Reading the interface between a minibinder and a TetR family regulator

The target is a TetR family transcriptional regulator from Actinomycetes. Its site is a mostly helical surface where nonpolar side chains lie among arginines, histidines and an aspartate.

Target sequence: MASSRDRILDAYEDVLTIEGERYATLEAVATKAGVSKGGLLYHFPSKDRLAEALCERLLALAADDVEEMRRAPDGPARYYIRSSHYAGTPLDRTLVAVSRLQQSGDSHARSVIETVSANWLNLLHETLGDLDVARAVKLIGDGLYYSALHRALGGHATEAQQDNGLLAIIDRITAKSDATQ

The 93-residue binder meets this site with helices 1 and 3, and starts as: DDDDDSDSRKRLLKLIAQQVFFDFFLDIADLAAKTNDPEKKKKYLEVLEELAEVFADAMKKLNGNDGGDDFSDIIDVVEDFFSSLMSIIFSIQ

Structure prediction before any mutation:
């Protein structure tokens, strides 16, 4: 059973993602979470604290993902690409919500997005040994993720899989970097 | 000898950028064709025009031969292109 704090954050993500930041008032979030405004304020005394907590959630979820990526048997590059789809996971939902804060001008959300993006890129760079190749892999994954996200939020079912042809392309982009090791 | 592999990487990255663009463009074109809401239709058509402009600019830069064809330059162009795509897509919502 999710805590009231977690339900409030989940509701905040939903309102940000579906309706946007200017509609994400404390009252709207409390209503979506099924709590009183007083119950919300007990956990988050202001909208700024609510946004801060969401950013903290993103940092934690992304750190966990970096560790999964590091341990991936098929390597971080292939992990990044095959996980670049919108599946509605906690990471997906929180990342999109914080991106909406960033677009509304929240400088802390911008900083957090830059940090998590850099951490994924740094792992690709460590593994691939070539920063430009790492950037290319990340751009491909990010582009595919945003395409899938758009379809999912537009009410279209995503096929959520991608596979052999794309991974073959990634293998070609990365293979020459590793040939000597 | 690595020049062929570098050119292959550039072509593949360009191809991926094109595929991502056409995925967005065709999806939104389909939404524009199917909607009965004149306001949504107008917005989708505006988005299609913006996407086409950003894509044309990116392809012009990617296909230029002004000595800016190294892999790093291609990556910079694609990075700017994807940033612009995301800004446009989020404007729908």
């Amino acid at each position: 059973m999710a805590s009231s704090r977690d339900r409030i954050l989940d509701a905040y993500e939903d309102v940000l993602t579906i309706e946007g930041e200017r509609y994400a008032t404390l009252e709207a979030v409390a209503t979506k979470a099924g709590v009183s405004k007083g119950g919300l304020l007990y956990h988050f005394p202001s909208k700024d604290r609510l946004a801060e907590a969401l950013c903290e959630r993103l940092l934690a979820l992304a750190a966990d993902d970096v560790e999964e990526m590091r341990r991936a048997p098929d390597g971080p590059a292939r992990y990044y690409i095959r996980s670049s789809h919108y599946a509605g996971t906690p990471l997906d939902r929180t990342l999109v919500a914080v991106s909406r804060l960033q677009q509304s001008g929240d400088s802390h959300a911008r900083s957090v997005i830059e940090t998590v993006s850099a951490n994924w890129l740094n792992l690709l760079h460590e593994t691939l040994g070539d920063l430009d190749v790492a950037r290319a892999v990340k751009l491909i994954g990010d582009g595919l993720y945003y395409s899938a996200l758009h379809r999912a939020l537009g009410g279209h079912a995503t096929e959520a899989q991608q596979d052999n042809g794309l991974l073959a392309i990634i293998d070609r982009i990365t293979a020459k970097s590793d040939a000597t090791q | 000898d690595d020049d062929d592999d570098s050119d292959s990487r550039k072509r593949l990255l360009k191809l991926i950028a094109q595929q991502v663009f056409f995925d967005f463009f065709l999806d939104i074109a389909d939404l524009a064709a199917k909607t009965n809401d004149p306001e949504k239709k107008k917005k989708y058509l505006e988005v299609l025009e913006e996407l086409a402009e950003v894509f044309a600019d990116a392809m012009k830069k990617l296909n230029g031969n002004d000595g800016g064809d190294d892999f790093s330059d291609i990556i910079d162009v694609v990075e700017d292109f994807f940033s612009s795509l995301m800004s446009i897509i989020f404007s729908i919502q």

All structures and effects on binding here are a prediction model's estimates, not measurements. Each mutant is made from the current lead, the best design so far, and compared with it.

Q: What does L12R do in binder helix 1?

A: Predicted affinity decreases. L12 rests against target I169 and I173, whereas the mutant cannot be placed reliably. A charge probably suits this nonpolar patch poorly.

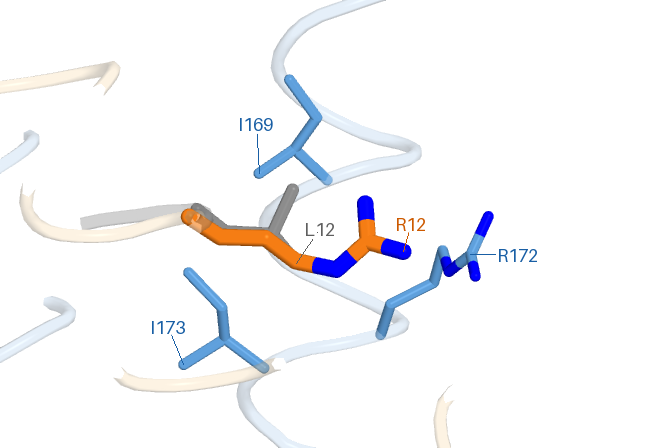
L12R near target I169, R172 and I173, with the old side chain gray, the new one orange and target residues blue. Only one of the repeated predictions is pictured each time, with dashes for its possible hydrogen bonds; the text follows the consensus of the predictions, so the two can differ.

Q: How does D27F, farther along helix 1, fare?

A: It lowers predicted affinity and leaves the binding mode uncertain. D27 forms a hydrogen bond with target H150 and a salt bridge with target R151, and phenylalanine can replace neither.

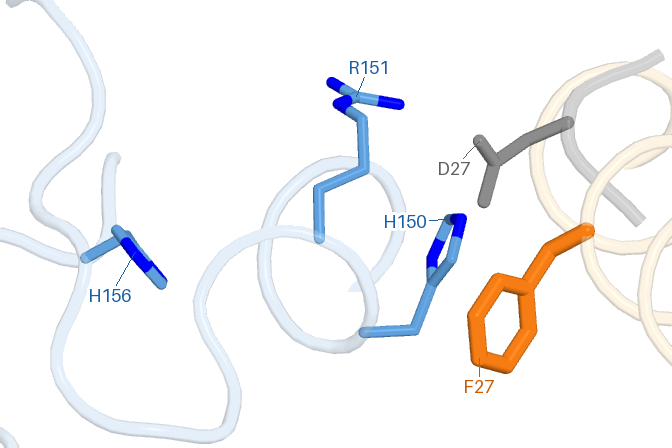
D27F near target H150, R151 and H156.

Q: What about L13S/D27G, both in helix 1?

A: Predicted affinity decreases, with no dependable placement. Serine shortens a side chain that touches target A136, and glycine removes the charge paired with target R151. Either could be responsible.

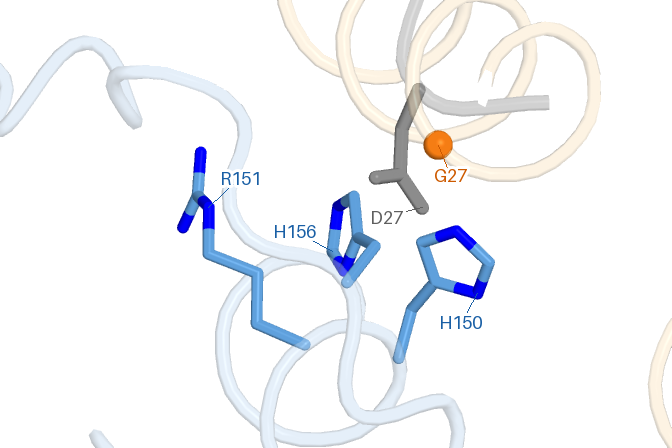
D27G near target H150, R151 and H156.

Q: What follows from I16P, midway along helix 1?

A: Predicted affinity falls. I16 lies against target I140 and L166, while the mutant's position is unresolved. Proline lacks a backbone amide hydrogen and may disrupt the helix.

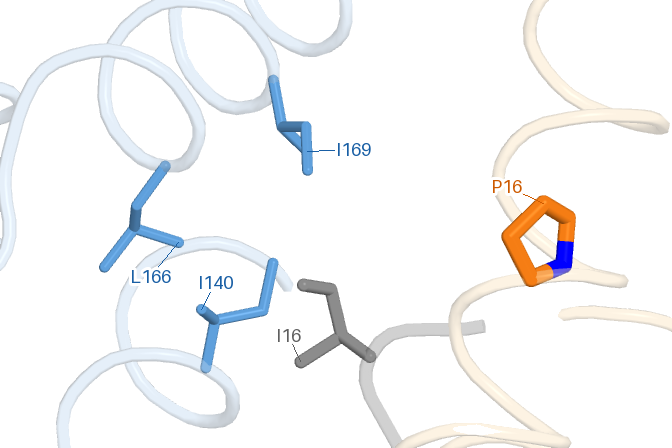
I16P laid onto the earlier design's pose, near target I140, L166 and I169.

Q: What does F90W/Q93L do at the end of helix 3 and in the tail?

A: Predicted affinity increases, and this becomes the current lead. W90 keeps phenylalanine's contacts with target R100, Q103 and L149, residue 93 still only grazes target R100, and binder L31 leaves target H156. The larger ring may cover more surface, but neither substitution is tested alone.

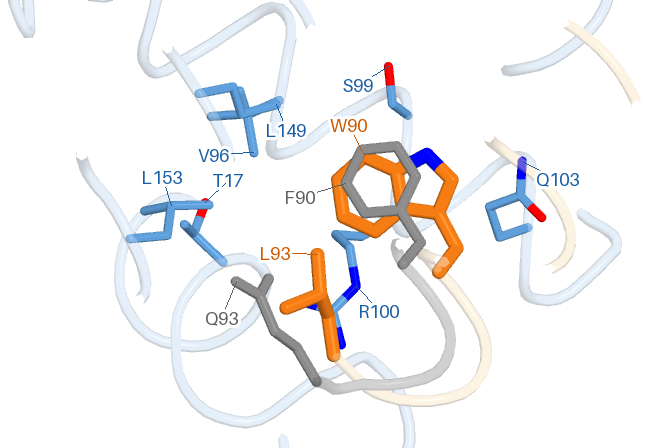
F90W/Q93L near target R100, Q103 and L149.

Q: How does S8E/R9K/L31D, spanning helix 1, compare?

A: Predicted affinity increases, so all three carry forward. Positions 8 and 31 lack stable contacts beforehand; now E8 forms a salt bridge with target R172, and D31 a hydrogen bond with target H156. K9 still touches target I173 but loses arginine's hydrogen bond to its backbone. The new polar pairs plausibly help, though their shares are unknown.

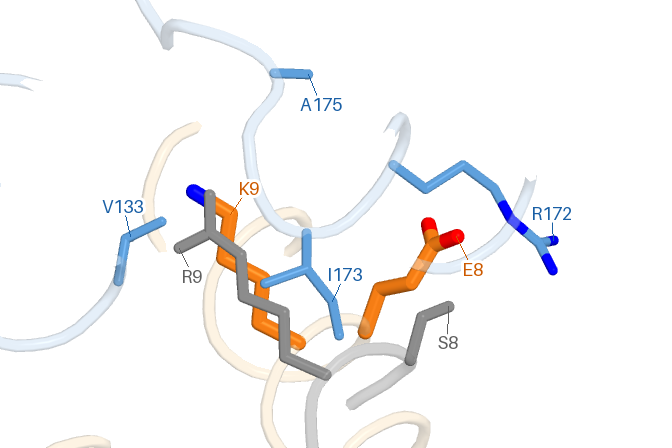
S8E/R9K near target R172 and I173.

Q: What happens with I16A/V54G/F82M, one substitution per helix?

A: Predicted affinity is about the same, and the current lead stays. A16 still reaches target I140, and position 54 has no lasting target contact either way. M82 keeps target L139 but loses G143. Binder Q19 gains contact with target L166, possibly compensating.

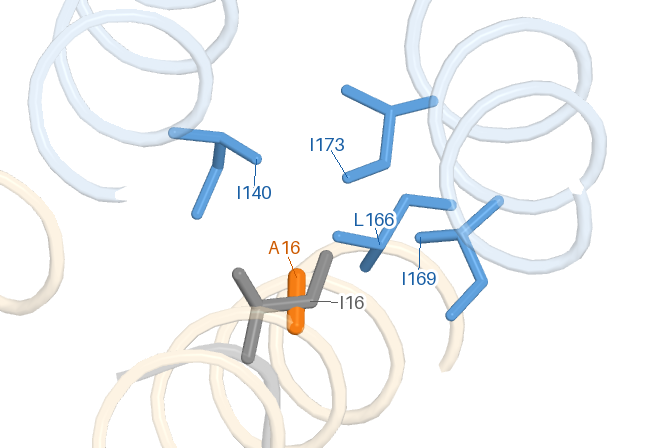
I16A near target I140, L166 and I169.

Q: And K9L/F24L/E79K, across helices 1 and 3?

A: Predicted affinity holds roughly level, and the mutant is set aside. L9 adds target V133 and A136, while L24 keeps target H150 but loses Y146 and S147. K79 retains target L139 without the salt bridge to R135. Gains and losses may cancel.

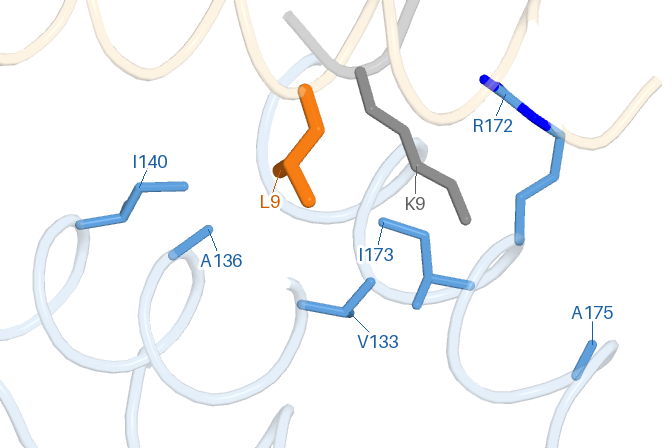
K9L near target V133, A136 and I173.

Q: What comes of F24L/D76A/W90R, in the same helices?

A: Predicted affinity decreases sharply, and no reliable complex emerges. Alanine cannot keep D76's salt bridge to target R135, and arginine replaces a ring lying against target S99, R100, Q103 and L149. Repulsion from target R100 is plausible, but the causes cannot be separated.

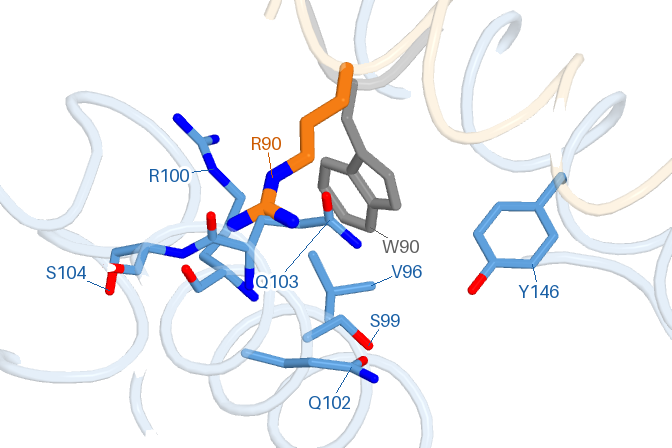
W90R laid onto the earlier design's pose, near target S99, R100 and Q103.

Q: Where does K9F/E79N/M86I leave the design?

A: Predicted affinity drops steeply. F9 adds target V133, A136 and I140, and I86 keeps target Y146, but N79 loses the salt bridge to target R135. The binder also shifts, separating its D27 from target R151. Extra nonpolar contact apparently does not offset these changes.

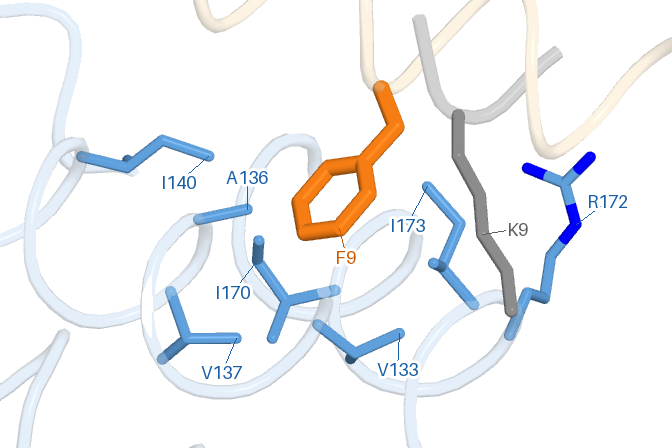
K9F near target V133, A136, I140 and I173.

Q: What does E79Q do alone in helix 3?

A: Predicted affinity is essentially unchanged, so E79 stays. Glutamine still touches target L139 and replaces the salt bridge to target R135 with a hydrogen bond. The negative charge itself seems dispensable.

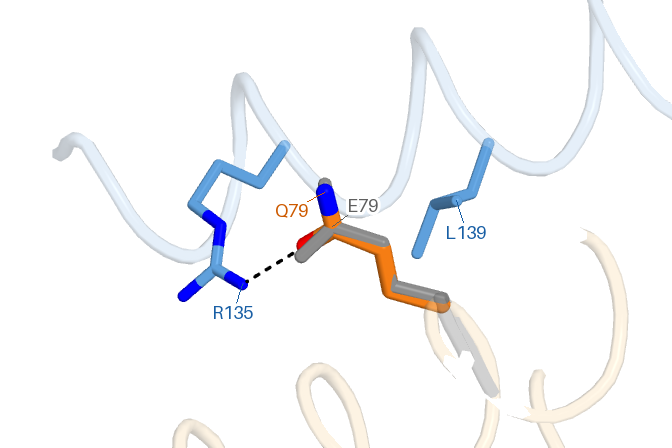
E79Q near target R135 and L139.

Q: How does F71Y, earlier in helix 3, turn out?

A: Predicted affinity decreases greatly. F71 contacts target D132, V133 and A136, while tyrosine keeps only D132. Its hydroxyl may be hard to accommodate against the nonpolar pair.

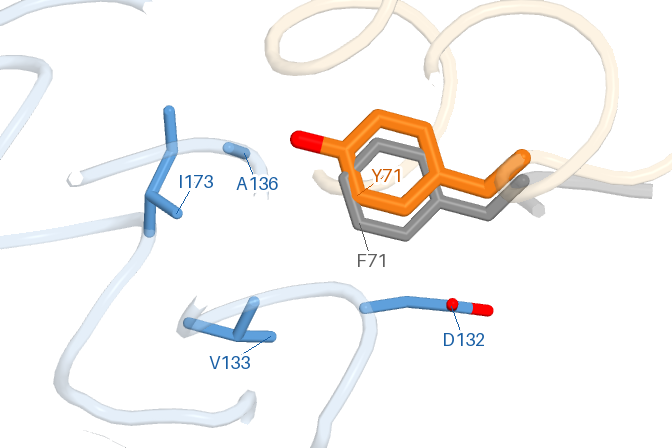
F71Y near target D132, V133 and A136.

Q: What is the effect of E79W?

A: There is a large decrease in predicted affinity. Tryptophan retains target L139 but loses R135. Since the lysine mutant also loses that bridge without an overall penalty, the ring's rigid bulk may be the greater problem.

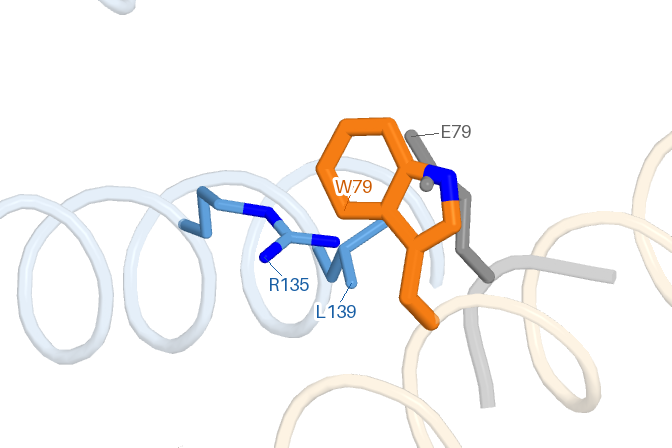
E79W near target R135 and L139.

Q: What about the helix 3 neighbours V78A/E79L?

A: Predicted affinity falls sharply, and the binder's placement becomes doubtful. Both original residues touch target L139. Alanine offers it less surface, and leucine cannot hydrogen-bond to target R135, so both may contribute.

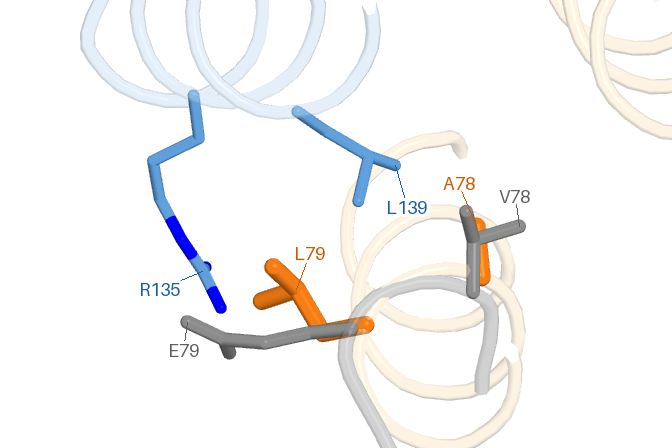
V78A/E79L near target R135 and L139.

Q: How does V20I in helix 1 fare?

A: Predicted affinity increases, and I20 joins the current lead. It keeps valine's contact with target G143 and also reaches L144. Glycine has no side chain, which probably leaves room for the extra carbon.

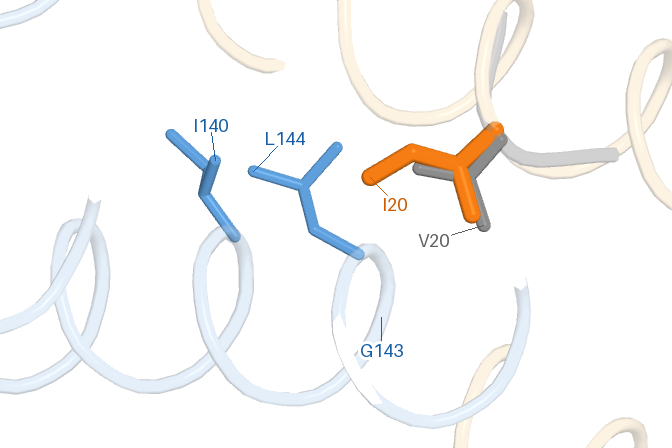
V20I near target I140, G143 and L144.

Q: What happens with I75V in helix 3?

A: Predicted affinity rises, and V75 is kept. I75 touches target D132, R135 and A136; valine keeps only R135, while binder S72 now meets target D132. The smaller residue may let the helix settle, though the contacts do not clearly explain the gain.

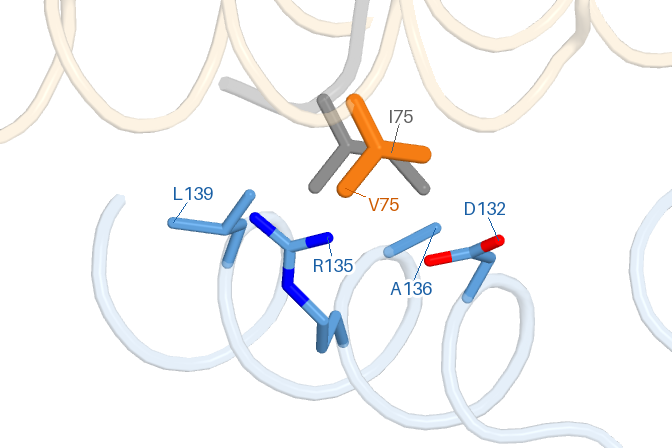
I75V near target D132, R135 and A136.

Q: And S72L, one helical turn away?

A: Predicted affinity decreases. Leucine still touches target D132, and binder I16 and D31 gain contacts with target L166 and H156, respectively. These contacts do not explain the loss, although a nonpolar group may be a poor neighbour for aspartate.

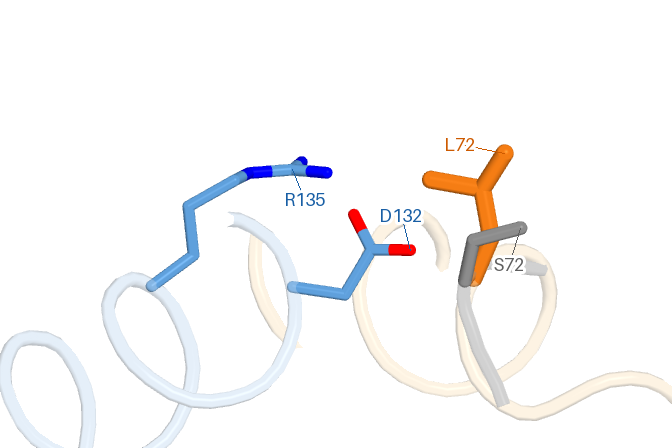
S72L near target D132 and R135.

Q: What does S72Y/F82H/I89S do along helix 3?

A: It greatly decreases predicted affinity. Y72 keeps target D132, and S89 gains target Y146. H82 still touches target L139 and hydrogen-bonds to its backbone, but loses target G143. Bulk at 72 or polarity at 82 could be costly; neither is isolated here.

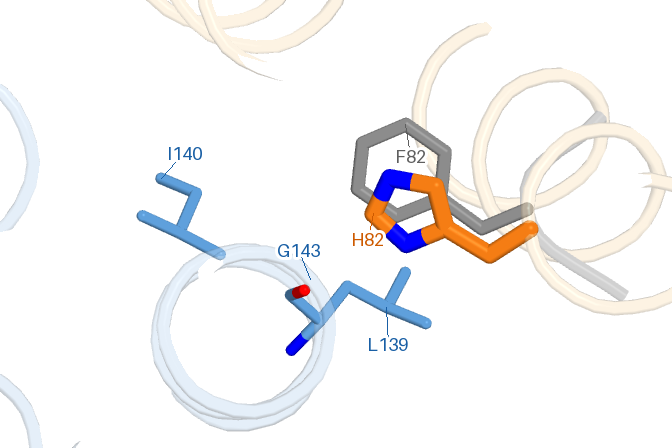
F82H near target L139, I140 and G143.

The best design overall carries S8E/R9K/V20I/L31D/I75V/F90W/Q93L. Its interface is confidently modelled, and its predicted affinity is far above that of the starting design.

Final sequence: DDDDDSDEKKRLLKLIAQQIFFDFFLDIADDAAKTNDPEKKKKYLEVLEELAEVFADAMKKLNGNDGGDDFSDIVDVVEDFFSSLMSIIWSIL

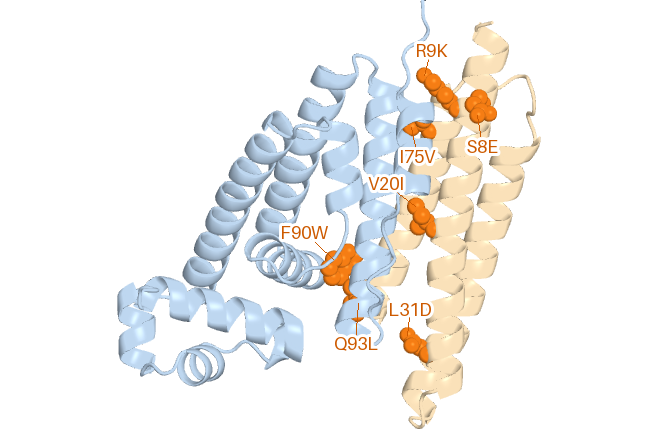
The final complex, with the target pale blue, the binder pale orange and side chains that differ from the start as orange spheres.

On binder helix 1, the predictions favor a nonpolar stripe of L12, L13, I16 and I20 against target A136, I140, G143, L144, I169 and I173. Acids flank it, with E8 facing target R172 and D27 facing target R151. Binder D31 arrives in a favorable combination, but has no steady contact in the final complex.

On helix 3, they favor phenylalanine at 71 against target V133 and A136, small residues at 72 and 75, and nonpolar V78 and F82 over target L139. Target R135 pairs with binder D76 and a flexible polar residue at 79, either glutamate or glutamine. An aromatic ring at 90 suits the surface around target Q103.

The predictions argue against arginine at binder position 12, proline at 16, loss of the acid at 27, tyrosine at 71, leucine at 72 and tryptophan at 79. Added contacts alone do not reliably raise predicted affinity; size and polarity also appear to need to match the local surface.